# Fitting an antibody to a DUF6883 protein

The surface this antibody Fv covers spans several strands, nearby loops and a little helix on its target, a DUF6883 domain-containing protein from Rhodospirillales. The structures and binding effects here may be plausible, but all are computed rather than measured.

Target sequence: MTLRLPNARQAIIEDNKIVLYLLSDTHPTGRAKASFFKRFGFGAEEWERLCQALLDHAGTGLIVTKAETKFGMKYIVEGELSCPDGRKPVLHAVWFVASGDNKPRLVTAYPVRRG

Starting antibody: VH: QVQLVQSGAEVKKPGSSVKVSCKASGGSIRNLVISWVRQAPGQGLEWMGWIRPSRGLTNYAQKFQGRVIITADESSNTAYMELNSLKSEDTAVYYCAKVSDYDPSTGELNYKIDGPIWGQGTMVTVSS VL: DIVLTQTPLSLPVSLGDQASISCRSSQSLLDYDDDNALHWYLQKPGQSPKLLIYKVSNRYSGVPDRFSGSGSGTDFTLKISRVEAEDLGVYFCSQDDFFDRTTFGAGTKLELK

The predicted pose of the binder on its target:
């Protein structure tokens, strides 16, 4: 039995996580990730497409890492990301469920199989 | 506002143990994260570990794994750090610190309102 | 673990000087944990450390605007535009690994010439 992200239907992605980080060419920690997503057809003008693709990924992917941290549970979910250009790269998405909460909140996402 | 008051200075012999206390006031320790950091004379800061008492959850720096025990007593509102098998290299000031709390509504640590709070430090001297 | 390397280790200044302190991380802080960001502390003689700058460039409450932080990836800088006597002490950079582990730089002592 493979574990799925708990409460994936209630997952939260802050707008700024997409707009100012994962699709930002200028964000110091996110711009390499933005280059990846844009190469697969995601764009800042239709940023909601990446949001929805990541939510779908959360609902279908598998937990490959589960760790309790000082503020809650960290999950790394692995699965295919459905991209606008038709490709389906394997993606890790990192989710966090704060202590006393049940809704996963997106931390970051990045491609798998770097070599 | 939370304040942290630590136990007094201690002189210890090599091979013994020390247990430093960190008493919180102005708030319950239960939902805090208490971190322990030490500083040898003239040296930098060295993180030792943290505890979240409400979860009974601890994490230790690899250097101290197996020698350090961090605990909390909610009834006395006090966190403790115990370091075993003391060596002269363990001579240092030991600090406890409350870290900033996570705000689930924003997804970020609340540095602006709930910044970190440090205890005054406890000097532990290990000599024969 | 991430290693933070500060330069210089000692920075003699005159009051009114501009001061610049560097912190370099052994790994990019552009990792997948956004909150694993770079912070700056000031420790005055005989005192515990106090937070100065959080998340690279944000001044903590009560910190004067003569302090600024910048950088990305592996290279970070703290600047003081006009050093005052109350700024003397040891400056540390630090980082957190997604609320889990902490590491510190070795410190930079800001002292009078």
């Amino acid at each position: 039995m493979t574990l799925r992200l708990p409460n994936a239907r209630q997952a939260i992605i802050e707008d700024n996580k997409i707009v100012l980080y994962l699709l930002s060419d200028t964000h110091p920690t996110g711009r390499a990730k933005a280059s990846f997503f844009k190469r697969f057809g995601f764009g800042a003008e239709e940023w909601e497409r990446l949001c929805q693709a990541l939510l779908d990924h959360a609902g279908t992917g598998l937990i490959v890492t589960k760790a309790e941290t000082k503020f809650g549970m960290k999950y790394i979910v692995e699965g295919e990301l459905s991209c606008p250009d038709g490709r389906k790269p394997v993606l890790h998405a990192v989710w966090f469920v704060a202590s006393g909460d049940n809704k996963p909140r997106l931390v970051t996402a990045y491609p798998v199989r770097r070599g | 506002q939370v304040q942290l008051v630590q136990s007094g200075a201690e002189v210890k012999k090599p091979g013994s143990s020390v247990k430093v206390s960190c008493k919180a006031s102005g708030g319950s320790i239960r939902n805090l994260v208490i971190s322990w950091v030490r500083q040898a004379p003239g040296q930098g800061l060295e993180w030792m570990g943290w505890i979240r008492p409400s979860r009974g959850l601890t994490n230790y720096a690899q250097k101290f794994q197996g020698r350090v025990i961090i605990t909390a007593d909610e009834s006395s509102n006090t966190a403790y750090m115990e370091l075993n098998s003391l060596k002269s290299e363990d001579t240092a000031v030991y600090y406890c610190a409350k870290v900033s709390d996570y705000d689930p509504s924003t997804g970020e640590l609340n540095y602006k309102i709930d910044g970190p709070i440090w205890g005054q430090g406890t000097m532990v001297t290990v000599s024969s | 673990d991430i290693v933070l390397t500060q330069t210089p280790l000692s920075l003699p200044v005159s009051l009114g000087d501009q001061a610049s302190i560097s912190c370099r991380s052994s790994q990019s802080l552009l990792d997948y944990d956004d909150d694993n960001a770079l912070h700056w502390y000031l420790q005055k003689p005989g005192q515990s450390p106090k937070l100065l700058i959080y998340k690279v460039s944000n001044r903590y409450s009560g910190v004067p605007d003569r302090f600024s932080g910048s950088g990305s990836g592996t290279d970070f800088t703290l600047k003081i535009s006009r050093v005052e006597a109350e700024d003397l002490g040891v400056y540390f950079c630090s980082q957190d690994d997604f609320f889990d582990r902490t590491t510190f730089g070795a410190g930079t002592k800001l002292e009078l010439k």

HC and LC mark the antibody's heavy and light chains, each numbered sequentially. At the start, the HC loops gather around target E68, T69, K70 and F71, where a strand runs into a loop, while LC CDR-L1 reaches target K17, Y21 and T29. Each step makes substitutions in the template, the best design so far, and is compared with it.

## Step 1: HC L57→R and HC L109→Y

Q: What happens when HC L57 in CDR-H2 becomes arginine and HC L109 in CDR-H3 becomes tyrosine?

A: The variant comes out far behind in the prediction. In the template, HC L57 rests against target E68 and HC L109 against target F71. Arginine might seem a natural partner for glutamate, but the variant cannot be placed reliably, so its contacts are unknown.

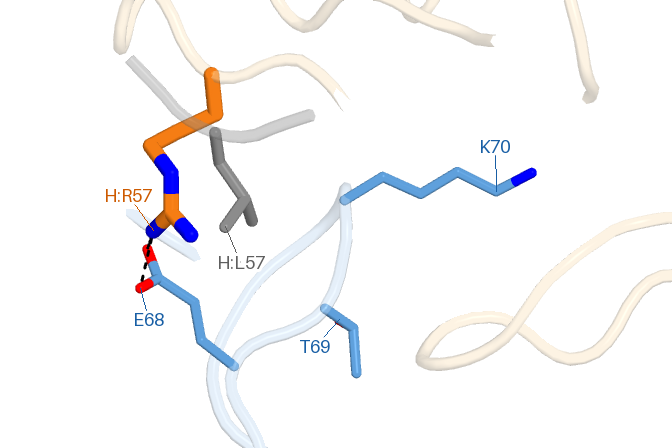
HC L57→R near target E68, T69 and K70, with the old side chain gray, the new one orange and target residues blue. Each close-up shows one of several predicted models, with close polar atoms joined by dashes; the text counts only contacts that most of the models share.

## Step 2: HC L57→R and HC N110→Q

Q: How does that arginine fare alongside HC N110→Q in CDR-H3?

A: It is less likely to bind, by the model, and the starting template stays. HC N110 has no lasting target contact, and the variant's pose is again uncertain. Suspicion falls on the arginine common to both steps.

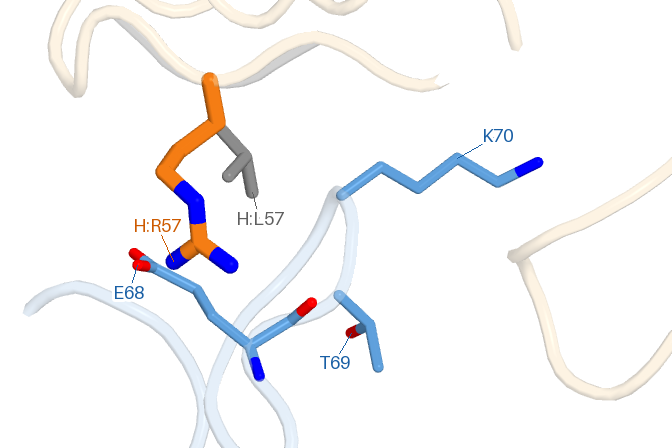
HC L57→R, laid onto the earlier design's pose, near target E68, T69 and K70.

## Step 3: LC D96→E

Q: What does lengthening this CDR-L3 acid by one methylene do?

A: The modelled interaction gets much stronger, and this becomes the template. LC D96 has no steady contact, and the glutamate only grazes target K70, which hardly explains so large a gain. Elsewhere, HC V99 now meets target K70, LC D31 gains a backbone hydrogen bond to target Y110, and LC F98 trades target F96 for T65. The benefit may come from the interface settling differently.

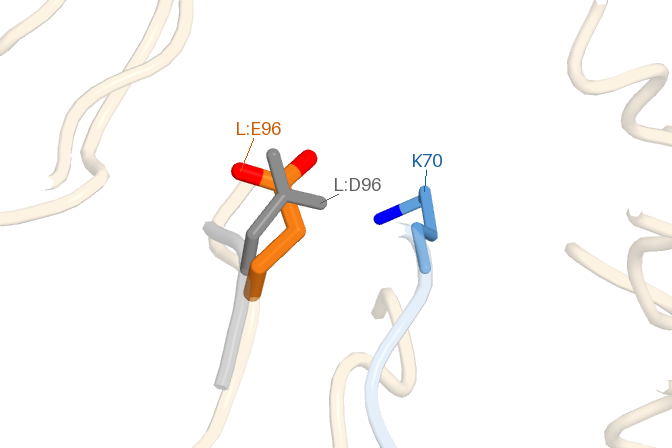
LC D96→E near target K70, with the old binder laid onto the new pose.

## Step 4: HC G107→N and LC D34→Q

Q: What follows from placing amides at HC 107 in CDR-H3 and LC 34 in CDR-L1?

A: The pair is expected to enhance affinity, and both substitutions join the template. Where glycine had no steady contact, HC N107 hydrogen-bonds to target E14 and lies against R105. LC Q34 replaces a salt bridge to target K17 with a hydrogen bond and packing, stays in touch with Y21 and T29, and leaves V107. Either substitution, or both, could be responsible.

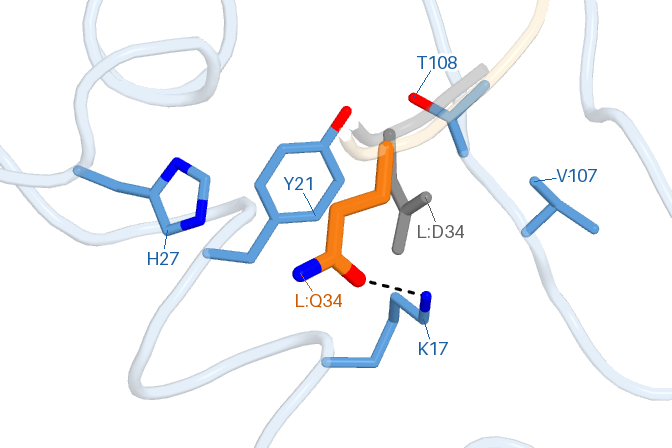
LC D34→Q among target K17, Y21, H27, V107 and T108.

## Step 5: LC D31→N

Q: What if LC D31 in CDR-L1 keeps its shape but loses its charge?

A: The variant is level by the score and is not kept. Asparagine retains the packing and backbone hydrogen bond with target Y110 but gives up the salt bridge to target R113. That bridge appears to contribute little.

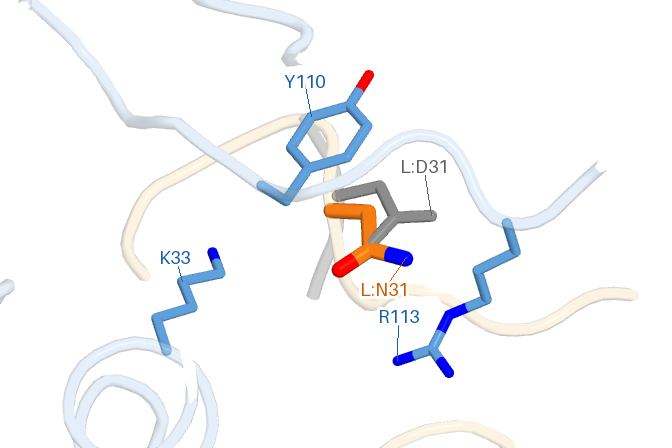
LC D31→N near target K33, Y110 and R113.

## Step 6: HC N110→Q

Q: How does this longer amide behave on its own?

A: The prediction hardly moves, so the template stands. Neither amide holds a contact with the target. This points further to HC L57→R as the trouble in step 2, although the template has since changed.

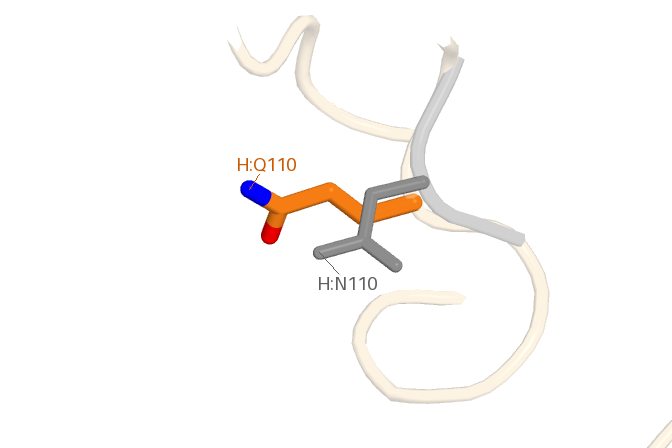
HC N110→Q, with no target residue close enough to draw.

## Step 7: HC V99→D and LC D33→L

Q: What results from adding an acid to CDR-H3 while removing one from CDR-L1?

A: Predicted binding is about the same, and neither is adopted. HC D99 forms a salt bridge with target K70 but loses valine's contact with F71. LC L33 makes a backbone hydrogen bond to target K33, which the aspartate only brushed. Elsewhere, LC D100 gains a salt bridge to target K74, while HC N107 loses its bond to target E14. Gains and losses may cancel.

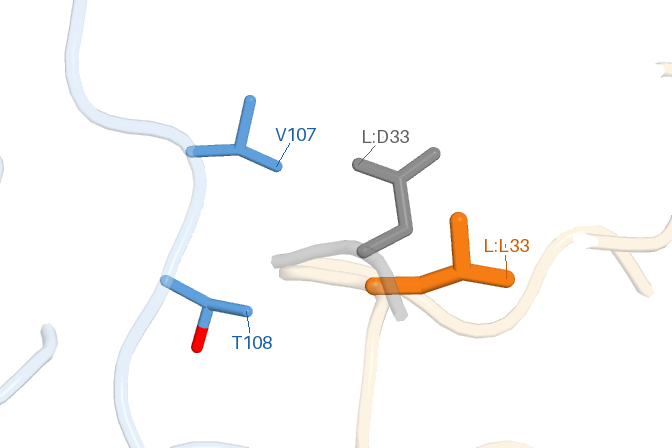
LC D33→L near target V107 and T108.

## Step 8: LC D31→E

Q: What if LC D31 keeps its charge but grows longer?

A: It ties in the prediction, leaving the template unchanged. Glutamate still lies against target Y110, without the backbone hydrogen bond or the salt bridge to target R113. As in step 5, the bridge seems dispensable.

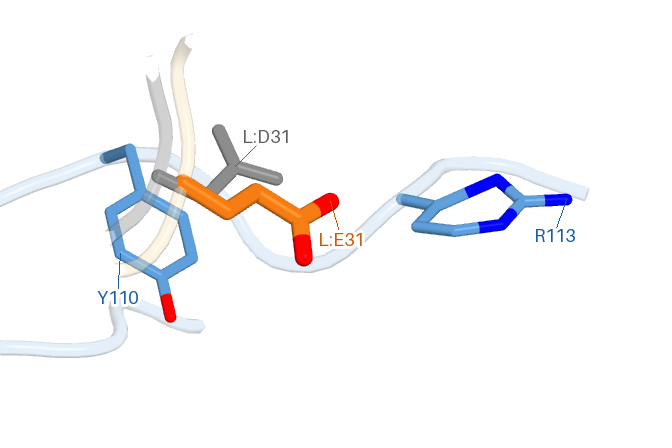
LC D31→E beside target Y110 and R113.

## Step 9: LC D100→T

Q: How does threonine compare with aspartate at this CDR-L3 position?

A: It is far inferior by the score and is discarded. LC D100 sits against target T69 and K70, holding the lysine through both a salt bridge and a hydrogen bond to its backbone. Threonine makes only a backbone hydrogen bond there. The pose shifts, and HC R52 and V99 lose their packing against target K70. New contacts elsewhere do not compensate, suggesting that the aspartate anchors this target loop.

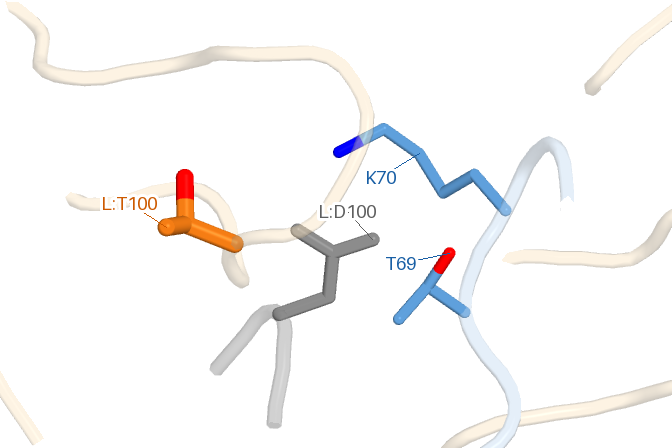
LC D100→T beside target T69 and K70.

## Step 10: LC Q34→W

Q: What does a large aromatic ring do at LC 34?

A: The variant is about as likely to bind, by the model, so glutamine stays. Tryptophan abandons target K17, Y21 and T29 for the hydrophobic strand residues F96 and V107. Nonpolar packing may make up for the lost hydrogen bonds.

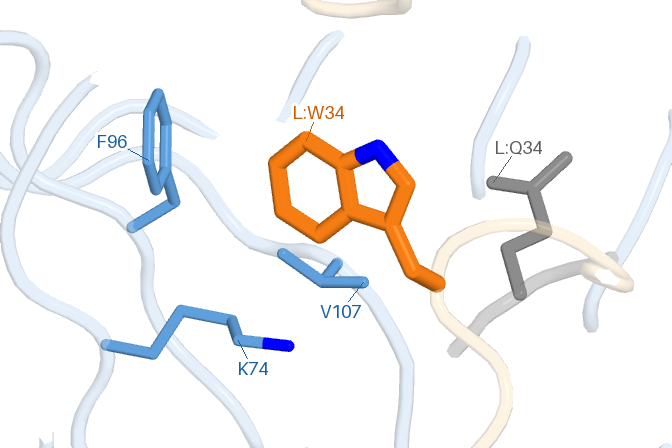
LC Q34→W near target K74, F96 and V107, with the old binder laid onto the new pose.

## Step 11: HC W50→Q and HC N107→F

Q: What happens when CDR-H2 loses an aromatic ring and CDR-H3 gains one?

A: The modelled interaction gets much weaker, and the template holds. HC W50 lies against target T69 and K70, whereas glutamine scarcely reaches K70. HC F107 exchanges target E14 and R105 for V107. Losing the tryptophan's broad face is a plausible cause, but neither substitution is tested alone.

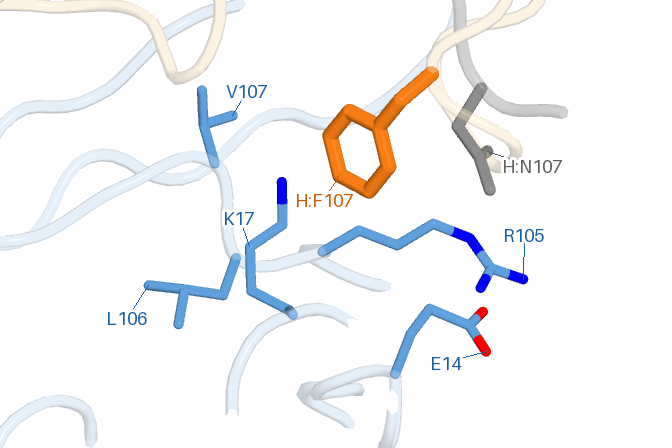
HC N107→F among target E14, K17, R105, L106 and V107.

## Step 12: HC L57→I and HC Y102→W

Q: How do a leucine isomer in CDR-H2 and a larger ring in CDR-H3 fare together?

A: Expected affinity is essentially unchanged, and neither is carried forward. HC I57 meets target E68 as leucine does. HC W102 keeps target F71 and F96, though not A98. Similar chemistry seems to preserve most of the packing.

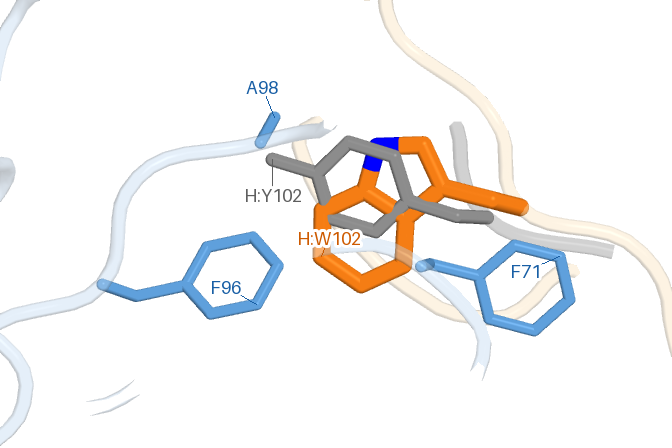
HC Y102→W beside target F71, F96 and A98.

## Step 13: HC L109→T and LC D100→G

Q: What is the effect of a smaller residue in each chain's third CDR?

A: The pair is expected to reduce affinity sharply and is dropped. HC T109 loses leucine's contact with target F71, and LC G100 loses the hold on target T69 and K70. LC E96 picks up a salt bridge to target K70, apparently too little to compensate. The loss of LC D100 echoes step 9, but the share due to HC L109→T is unknown.

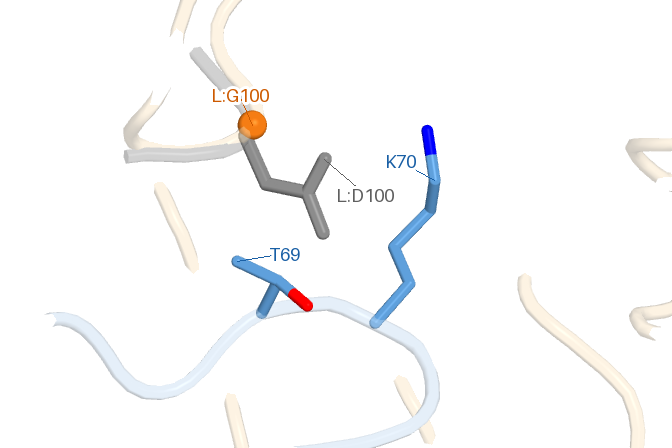
LC D100→G near target T69 and K70.

## Step 14: LC F98→L

Q: What changes when this CDR-L3 side chain stays hydrophobic but loses its ring?

A: The variant comes out behind in the prediction, so phenylalanine stays. LC F98 spreads over target strand residues T65, K66, A67, K74, Y75 and I76, with a backbone hydrogen bond to K74. Leucine reaches only target A67, K74 and I76 and lacks that bond. A flat ring probably covers these strands better.

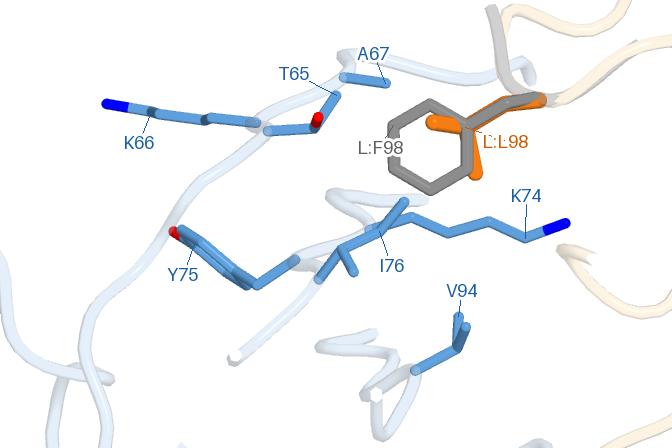
LC F98→L among target T65, K66, A67, K74, Y75, I76 and V94.

## Step 15: HC N107→G and LC D100→T

Q: What if HC 107 returns to glycine while LC 100 takes threonine?

A: This design is much less likely to bind, by the model, and is not kept. HC G107 lets go of target E14 and R105, LC T100 only skims target K70, and the pose shifts. A new salt bridge from HC E108 to target K17 brings no rescue. Given step 9, LC D100→T could account for the decline alone.

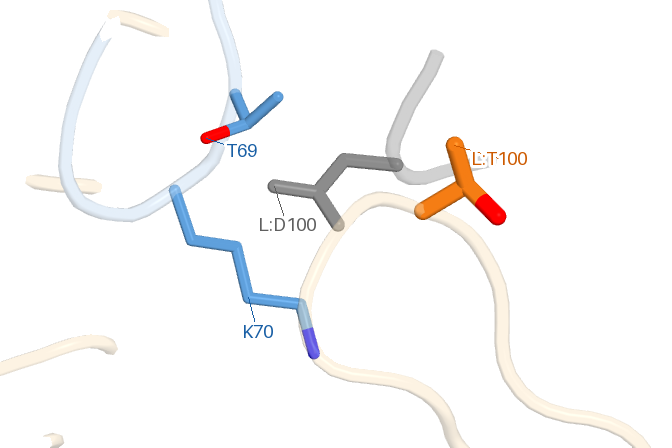
LC D100→T near target T69 and K70.

## The final design

The best design is the template from step 4, carrying LC D96→E, HC G107→N and LC D34→Q. It comes out far ahead of the start in the prediction, and its interface is modelled with confidence.

Final antibody: VH: QVQLVQSGAEVKKPGSSVKVSCKASGGSIRNLVISWVRQAPGQGLEWMGWIRPSRGLTNYAQKFQGRVIITADESSNTAYMELNSLKSEDTAVYYCAKVSDYDPSTNELNYKIDGPIWGQGTMVTVSS VL: DIVLTQTPLSLPVSLGDQASISCRSSQSLLDYDQDNALHWYLQKPGQSPKLLIYKVSNRYSGVPDRFSGSGSGTDFTLKISRVEAEDLGVYFCSQEDFFDRTTFGAGTKLELK

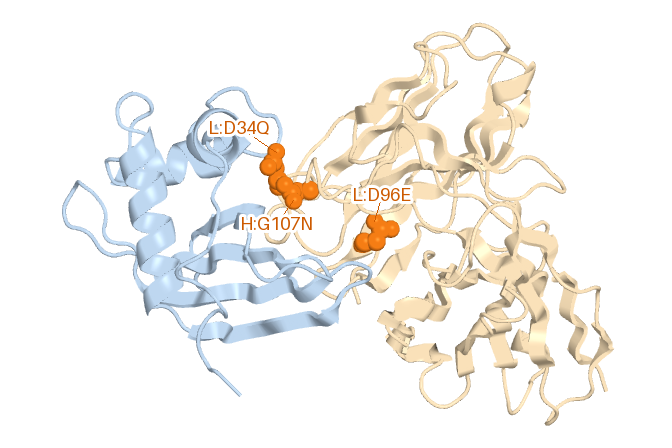
The whole final complex, with the target pale blue, the binder pale orange and side chains that differ from the start as orange spheres.

## What this target wants

The predictions favor a binder that surrounds target K70 and F71. The clearest needs are an aspartate at LC 100, engaging the lysine's charge and backbone, and an aromatic ring at LC 98 across the adjoining strands. Glutamate is strongly preferred to aspartate at LC 96, perhaps indirectly. HC W50, Y102 and L109 supply bulky packing around the same target loop, though they are only ever changed alongside another residue.

Amides at HC 107 and LC 34 are favored as a pair, yet the hydrogen bond to target E14 disappears in several variants at no evident cost. CDR-L1 looks tolerant: LC 31 accepts aspartate, asparagine or glutamate, and LC 34 accepts glutamine or tryptophan.

The predictions argue against threonine at LC 100, leucine at LC 98 and probably arginine at HC 57. They also disfavor HC W50→Q combined with HC N107→F, and HC L109→T combined with LC D100→G.